# Reading a nanobody interface, swap by swap

The target, a carboxyltransferase domain-containing protein from Verrucomicrobiota (possibly one domain of it): MQITALGDSALIVRLRDRFEDAPDETLNEILRTFRRLQEAAIPGVIELAPAYTTVAVFFDPLRMINDGAKPDGVIELLVQRIDEALAGGRRRHKRTATHTAEIPVCYDLEFAMDLKRVAHHAQISPSEVIDLHRGAEYRVNCIGFTPGFPYLSGLPDNLATPRHTVPRKEIPAGSVAIAGAQAGIYPQKSPGGWNVIGRTPLRLFDPQRDPPVLLQTGDQMRFRKITREEFESLNG

The starting nanobody: QLQLVESGGGLVQAGGSMRLSCAASGTGNFNIMGWHRQAPGKQRELVAKIIIRATTYDDSVKGRFTISRDNTKNTVYLQMNSLKVEDTAVYYCAALTFSDPFKRYWGQGTQVTVSS

Modelled complex:
């Protein structure tokens, strides 16, 4: 475990060098670390953000000074508090039953701008792409800087397709996509180079909800194929 | 066949609390669950809904009502705090699946009466 500063108001807790060496073990360790830091409720910590191999700790230096840090010792105090939280015996935490989230996806060609490209790359039919994509079980490895964007593991190897070298100027919100070995969903309209194969009517980010994001790091999920008519009935 | 059964309604004084429960029967893969209410002489309105973990509330109940779900019991709850006389209504559990989103399932309803 390595803790490094990122500017004046964040620390990076690194648990592994490479996610790919042990993906499931690394994700579980990241989630355990995230929960322990969350339960510790360290004064001055504003936000915790789990990522592939790290947990980012965002903090308010003034809160740390009020908790006894010297102005030039805020980082050292926070590192000490993080070490204590991670080393100080297990806190009992409630395990909730795991539930696989279902994300409805319409694969109609109007939405699936790159379905034929993915099918050509994989040397299978478009319907086989859909069957493999919806038949897989996915896990959210992280939520990206675009709020609510899930980076998913579990994509069948033969569906792996390089991203576009020139990104599209506009990808619609809800676009379900593939880039390399990753699957994902664009939470809002944005430029992007991922291969779009469908669209979900669900809003992955909504600031009026609690929580605002639909999916979180560590969630298990699968895609459920829906018709265009079903898409329209769920859109709202 | 999927069915929803509400419980927990009754009489309560203004300012009080009450918890409604709705148990789903069947194989239980409801994707969206929620609560609606219908006051006398008014149309049925959404109170709260939950999708995965994300909750949405009508403005009139925000901060007072909390929806939650227990997937192991296939049950959704509505915790109602700081109840007002205007919360008096029949409360209906509602649910749908993504495999048939045109069919919304409704419970039979449970009466909540808030007295001043």
């Amino acid at each position: 475990m390595q803790i490094t500063a990122l500017g004046d108001s964040a620390l990076i807790v690194r648990l592994r060098d490479r996610f790919e060496d042990a993906p499931d073990e690394t994700l579980n360790e990241i989630l355990r670390t995230f929960r322990r830091l969350q339960e510790a409720a360290i004064p001055g910590v504003i936000e915790l953000a789990p990522a592939y191999t790290t947990v980012a700790v965002f903090f308010d230096p003034l809160r740390m000074i009020n908790d006894g840090a010297k102005p030039d010792g805020v980082i050292e105090l926070l590192v000490q508090r993080i070490d204590e939280a991670l080393a100080g015996g297990r806190r009992r935490h409630k395990r909730t039953a795991t539930h696989t989230a279902e994300i409805p996806v319409c694969y109609d060609l109007e939405f699936a701008m790159d379905l034929k490209r993915v099918a050509h790359h994989a040397q299978i039919s478009p319907s086989e792409v859909i069957d493999l994509h919806r038949g897989a079980e996915y896990r959210v490895n992280c939520i990206g800087f675009t709020p609510g964007f899930p980076y998913l593991s579990g994509l069948p190897d033969n569906l792996a397709t390089p991203r576009h070298t020139v990104p599209r100027k506009e990808i619609p919100a809800g676009s379900v996509a593939i880039a390399g070995a990753q699957a994902g969903i664009y939470p809002q309209k944005s430029p992007g180079g991922w291969n779009v194969i469908g669209r979900t009517p669900l809003r992955l980010f909504d600031p009026q909800r609690d929580p605002p994001v639909l999916l979180q790091t560590g969630d298990q999920m699968r895609f459920r194929k829906i018709t265009r008519e079903e898409f329209e009935s769920l859109n709202g | 066949q999927l069915q929803l059964v509400e419980s927990g309604g009754g009489l309560v004084q203004a300012g009080g609390s009450m918890r409604l429960s709705c148990a789903a029967s069947g194989t239980g893969n409801f994707n969206i669950m929620g609560w609606h209410r219908q006051a006398p002489g008014k149309q049925r309105e959404l109170v709260a809904k939950i999708i995965i973990r994300a909750t949405t509330y009508d403005d009139s109940v925000k901060g007072r009502f909390t929806i939650s779900r227990d997937n192991t019991k296939n049950t959704v709850y509505l915790q109602m705090n700081s109840l007002k006389v205007e919360d008096t209504a029949v409360y209906y559990c509602a649910a749908l699946t993504f495999s048939d989103p045109f069919k919304r399932y409704w419970g039979q309803g449970t009466q909540v009466t808030v007295s001043s």

The target site spans a strand around Ala101 and Glu102, a loop region running from Leu202 through Arg209 to Asp219, and a helix bearing Glu230 and Leu234. Initially, the binder's CDR1 meets the strand, CDR2 lies mainly against the loop, and CDR3 reaches across strand and helix. Numbering is sequential along each chain and follows no antibody scheme.

All structures and binding effects here are computed predictions, not measurements. Every swap is in the binder, made on the best design so far.

## CDR2 and the CDR3 tip

What is the verdict on I51V with R53K: tighter, looser or the same binding?

Prediction: Much looser. Binder Ile51 originally rests on target Leu214, while binder Arg53 hydrogen-bonds to that leucine's backbone and forms a salt bridge with target Asp219. The variant has no reliable docked structure. Lysine keeps the charge but may lack arginine's reach and bonding geometry, though the smaller valine could also be responsible.

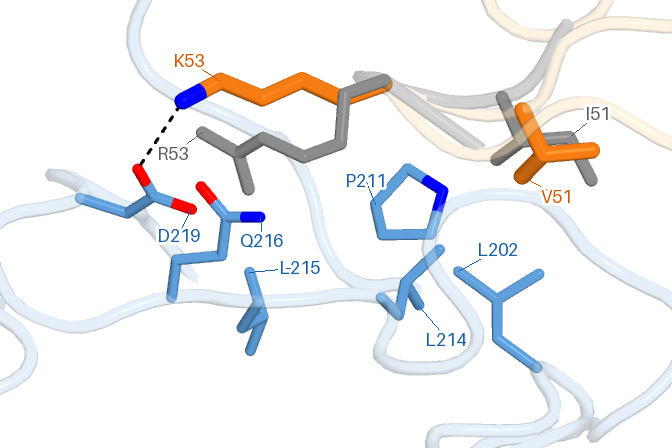
R53K and I51V near target Leu214 and Asp219, with old side chains gray, new ones orange and target residues blue. Here and below, any dashes link polar atoms that lie close in one sampled model; the text follows the consensus of the predictions, so the two can differ.

Does P101G leave the target bound more firmly than the starting design does?

Prediction: Yes, more firmly. Glycine gives up proline's contacts with target Glu230 and Leu234, but CDR1 engages the strand: binder Asn29 and Asn31 gain hydrogen bonds to the backbones of target Thr100 and Glu102, respectively. A more flexible CDR3 may let the nanobody settle differently. The swap is kept.

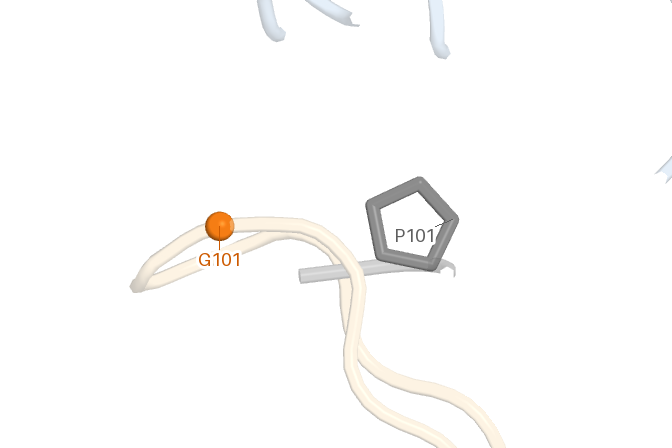
P101G, with the old binder laid onto the new pose.

Is the design with A54S, L96I and S99T a stronger binder than the best so far?

Prediction: Yes, stronger. Binder Ser54 keeps alanine's contact with target Arg209 and adds a hydrogen bond to the target's Pro211 backbone. Binder position 96 still grazes target Leu234, and position 99 still bonds to target Glu102. The new hydroxyl is a plausible contributor, but its effect is not isolated. All three swaps carry forward.

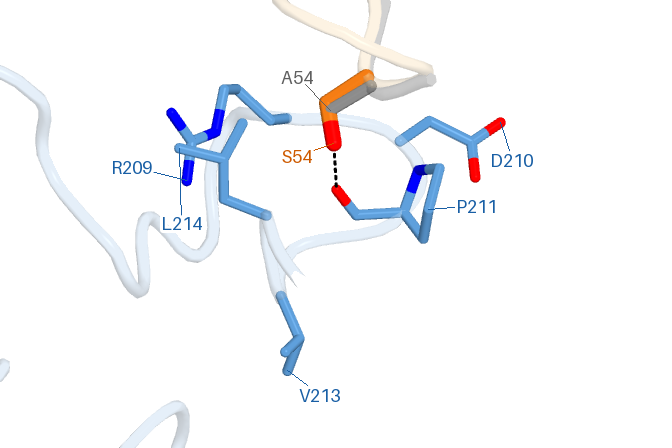
A54S beside target Arg209 and Pro211.

## CDR2 along the target loop

Does T55L make binding tighter, looser or the same?

Prediction: About the same. Leucine loses threonine's side-chain hydrogen bond to the backbone of target Asp210, but the bond between the two backbones survives. Binder Ser54 also gains a bond to the target's Val213 backbone, which may compensate. Thr55 stays.

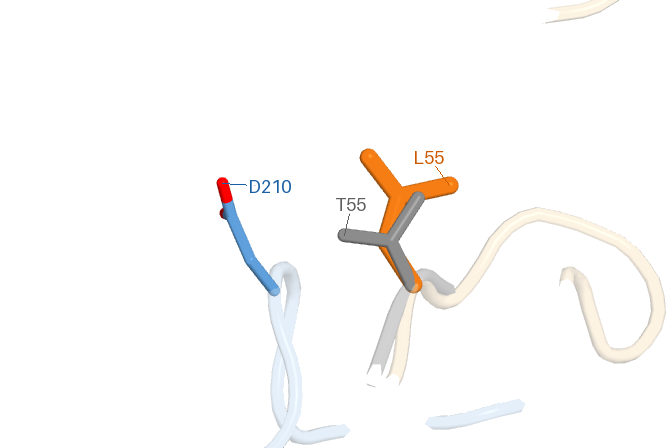
T55L next to target Asp210.

Do R53S and F102Y together hold the target more firmly?

Prediction: No, less firmly. Binder Ser53 only brushes the loop, giving up arginine's salt bridge to target Asp219, its bond to Leu214 and its packing against Pro211 and Gln216. Binder Tyr102 meets the same helix residues as phenylalanine did, so the missing arginine is the likelier cause. Neither swap is kept.

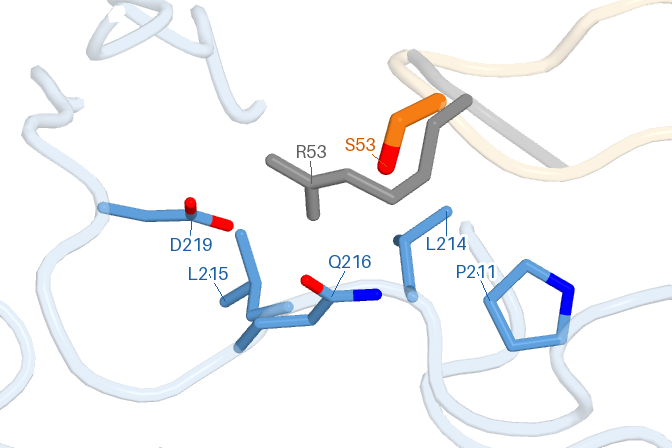
R53S among target Pro211, Leu214, Gln216 and Asp219.

Is the N29E and I52R design stronger than the best so far?

Prediction: No, far weaker. Binder Ile52 had nestled against target Ala101 and Leu214, and binder Asn29 had bonded to the target strand. The variant cannot be placed with confidence, so its contacts are unknown, but a long, charged arginine seems poorly suited to that nonpolar spot. Both swaps are dropped.

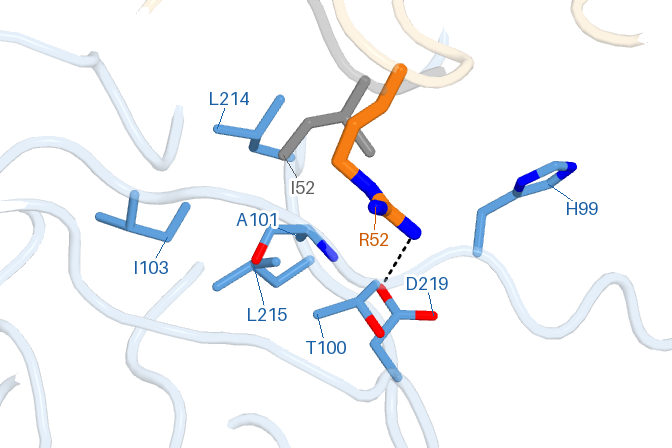
I52R near target Ala101, Ile103 and Leu214.

## Around the target's strand and helix

How does binding come out with N29D, T55N and F98D: tighter, looser or the same?

Prediction: Much looser. Binder Phe98 had spread its ring across target Glu102, Pro104, Arg224 and Leu234. Aspartate would remove that broad surface and bring a negative charge near the target's Glu102. With three swaps and no dependable model of the complex, this explanation remains tentative. The design is set aside.

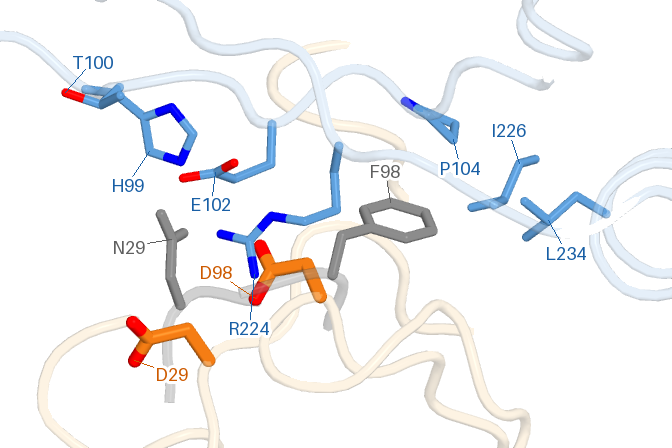
F98D and N29D with target Thr100, Glu102, Pro104 and Arg224.

Would S54E, I96N and F98W leave the target more firmly bound?

Prediction: No, far less firmly. The new contacts look attractive: binder Glu54 forms a salt bridge with target Arg209, and binder Trp98 keeps the ring's packing while bonding to the target's Glu102 backbone. However, the nanobody shifts and CDR1 loses its bonds to the strand's backbone. Serine's bond to target Pro211 also disappears, and binder Asn96 finds no lasting partner. Local gains may come at the expense of overall fit, and none of these swaps is kept.

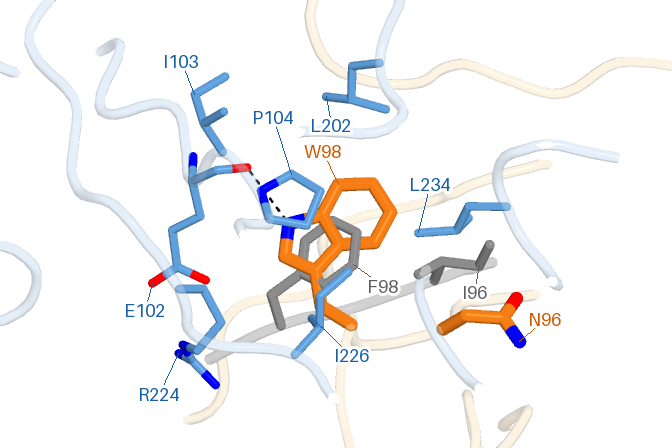
F98W and I96N near target Glu102, Pro104, Arg224 and Leu234.

Does combining I96F, F98L and F102N make a stronger binder?

Prediction: No, a far weaker one. All three original side chains lie against or near target Leu234, and binder Phe102 also meets target Glu230. No trustworthy arrangement emerges for the variant. Reshaping this hydrophobic cluster probably spoils its fit, though no single swap can be blamed. The best design so far stands.

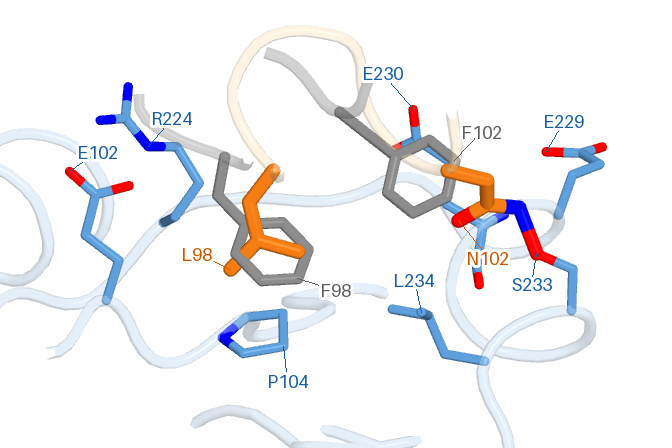
F98L and F102N beside target Pro104, Glu230 and Leu234.

What is the call on N29S, I52A and T99S: tighter, looser or the same?

Prediction: Much looser. Binder Ala52 loses isoleucine's contact with target Ala101 and scarcely reaches Leu214. Binder Ser29 lets go of target Thr100, while binder Ser99 keeps only its side-chain bond to target Glu102. Alongside the I52R design, this suggests that position 52 needs nonpolar bulk, although neither design tests it alone. The swaps are discarded.

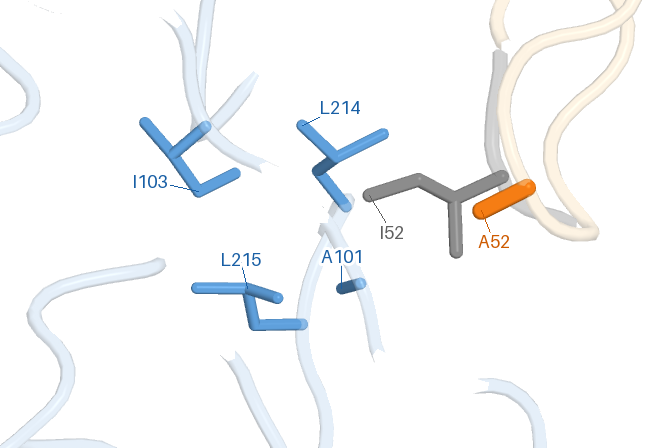
I52A near target Ala101 and Leu214.

Is the target held more firmly with N31T and F98A?

Prediction: No, less firmly. Binder Thr31 loses asparagine's packing and hydrogen bond on the strand. Binder Ala98 still touches target Glu102 and Arg224 but no longer reaches Pro104 or Leu234. The binder's Phe102 picks up contact with target Pro104, apparently without making up the difference, and its Thr99 stops bonding to target Glu102. Neither swap carries forward.

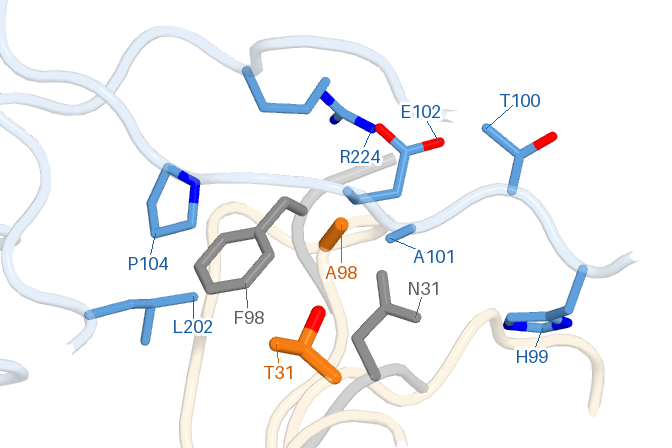
F98A and N31T with target Ala101, Glu102, Pro104 and Arg224.

## The target's Arg209 and Glu102

Is the design with N29S and T56D stronger than the best so far?

Prediction: Yes, stronger. Binder Thr56 only skimmed target Gln208 and Arg209, whereas Asp56 lies against that arginine and forms a salt bridge. This pairing plausibly outweighs the like charges now close together: binder Asp56 with target Asp206, and binder Lys49 with target Arg209. Binder Ser29 again loses the bond to target Thr100, so that bond appears dispensable. Both swaps are kept.

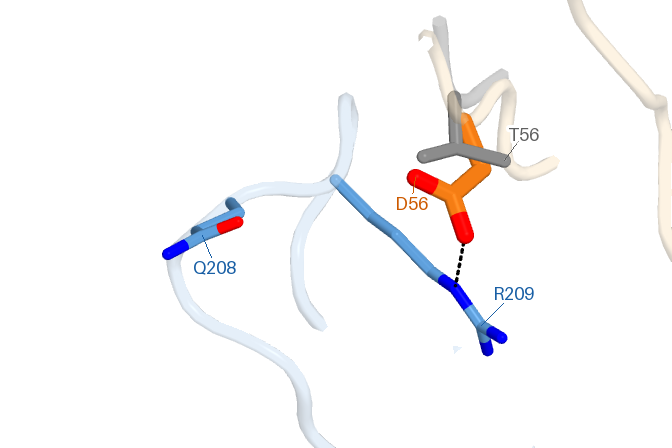
T56D beside target Gln208 and Arg209.

Tighter, looser or the same: where does T99W land?

Prediction: Much looser. Binder Thr99 both touches and hydrogen-bonds to target Glu102, while tryptophan makes only glancing contact with target Glu102 and Arg224. This lone swap isolates the position, suggesting that a small hydroxyl side chain suits the carboxylate far better than a bulky ring. Thr99 stays.

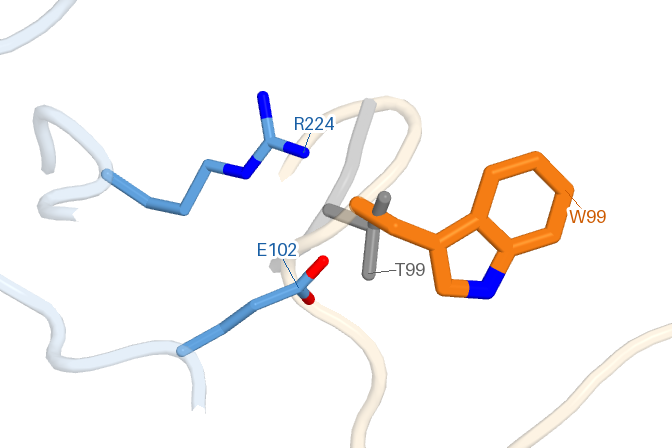
T99W near target Glu102 and Arg224.

Do T55N and T99F give a firmer hold than the best design so far?

Prediction: No, a far less firm one. Binder Phe99 touches target Glu102 and bonds to it through the binder's backbone, but has no hydroxyl to offer. Binder Asn55 retains only the backbone pairing with target Asp210. Since T55L tolerated that same loss, position 99 is the likelier cause. The design is not kept.

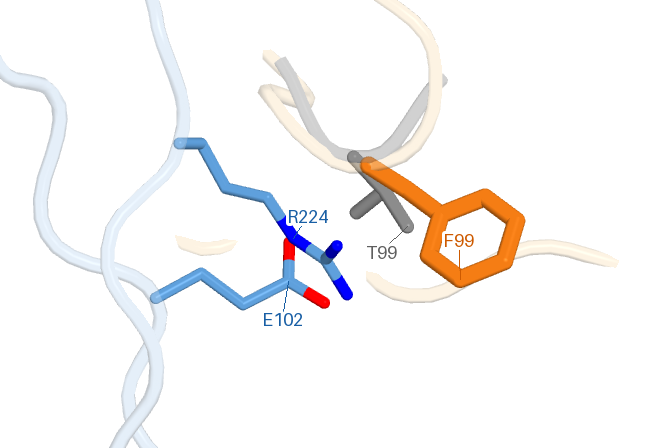
T99F near target Glu102 and Arg224.

## The whole interface

The best design overall carries N29S, A54S, T56D, L96I, S99T and P101G. It is predicted to bind far better than the start, and its interface is modelled with confidence.

Its sequence: QLQLVESGGGLVQAGGSMRLSCAASGTGSFNIMGWHRQAPGKQRELVAKIIIRSTDYDDSVKGRFTISRDNTKNTVYLQMNSLKVEDTAVYYCAAITFTDGFKRYWGQGTQVTVSS

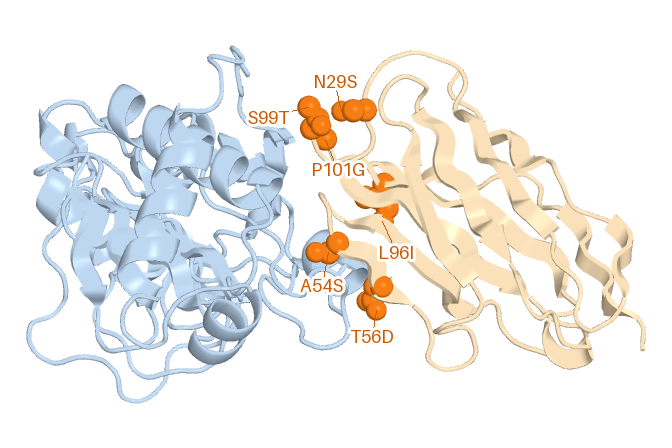
The final complex, with the target pale blue, the binder pale orange and side chains that differ from the start as orange spheres.

In the binder's CDR2, the predictions favor nonpolar bulk at 51 and 52 against target Leu214, and arginine at 53 to reach target Asp219. They also favor a small hydroxyl at 54 for the target loop's backbone and an acidic side chain at 56 for target Arg209. Binder position 55 seems to work mainly through its backbone.

Toward the strand and helix, they favor a binder with Asn31 and Thr99 bonding to target Glu102, aromatic rings at 98 and 102 beside target Leu234, and glycine over proline at 101. Large aromatics at binder position 99 look best avoided. So do shrinking or charging Ile52 and replacing Arg53 or Phe98, though those warnings rest on combined swaps.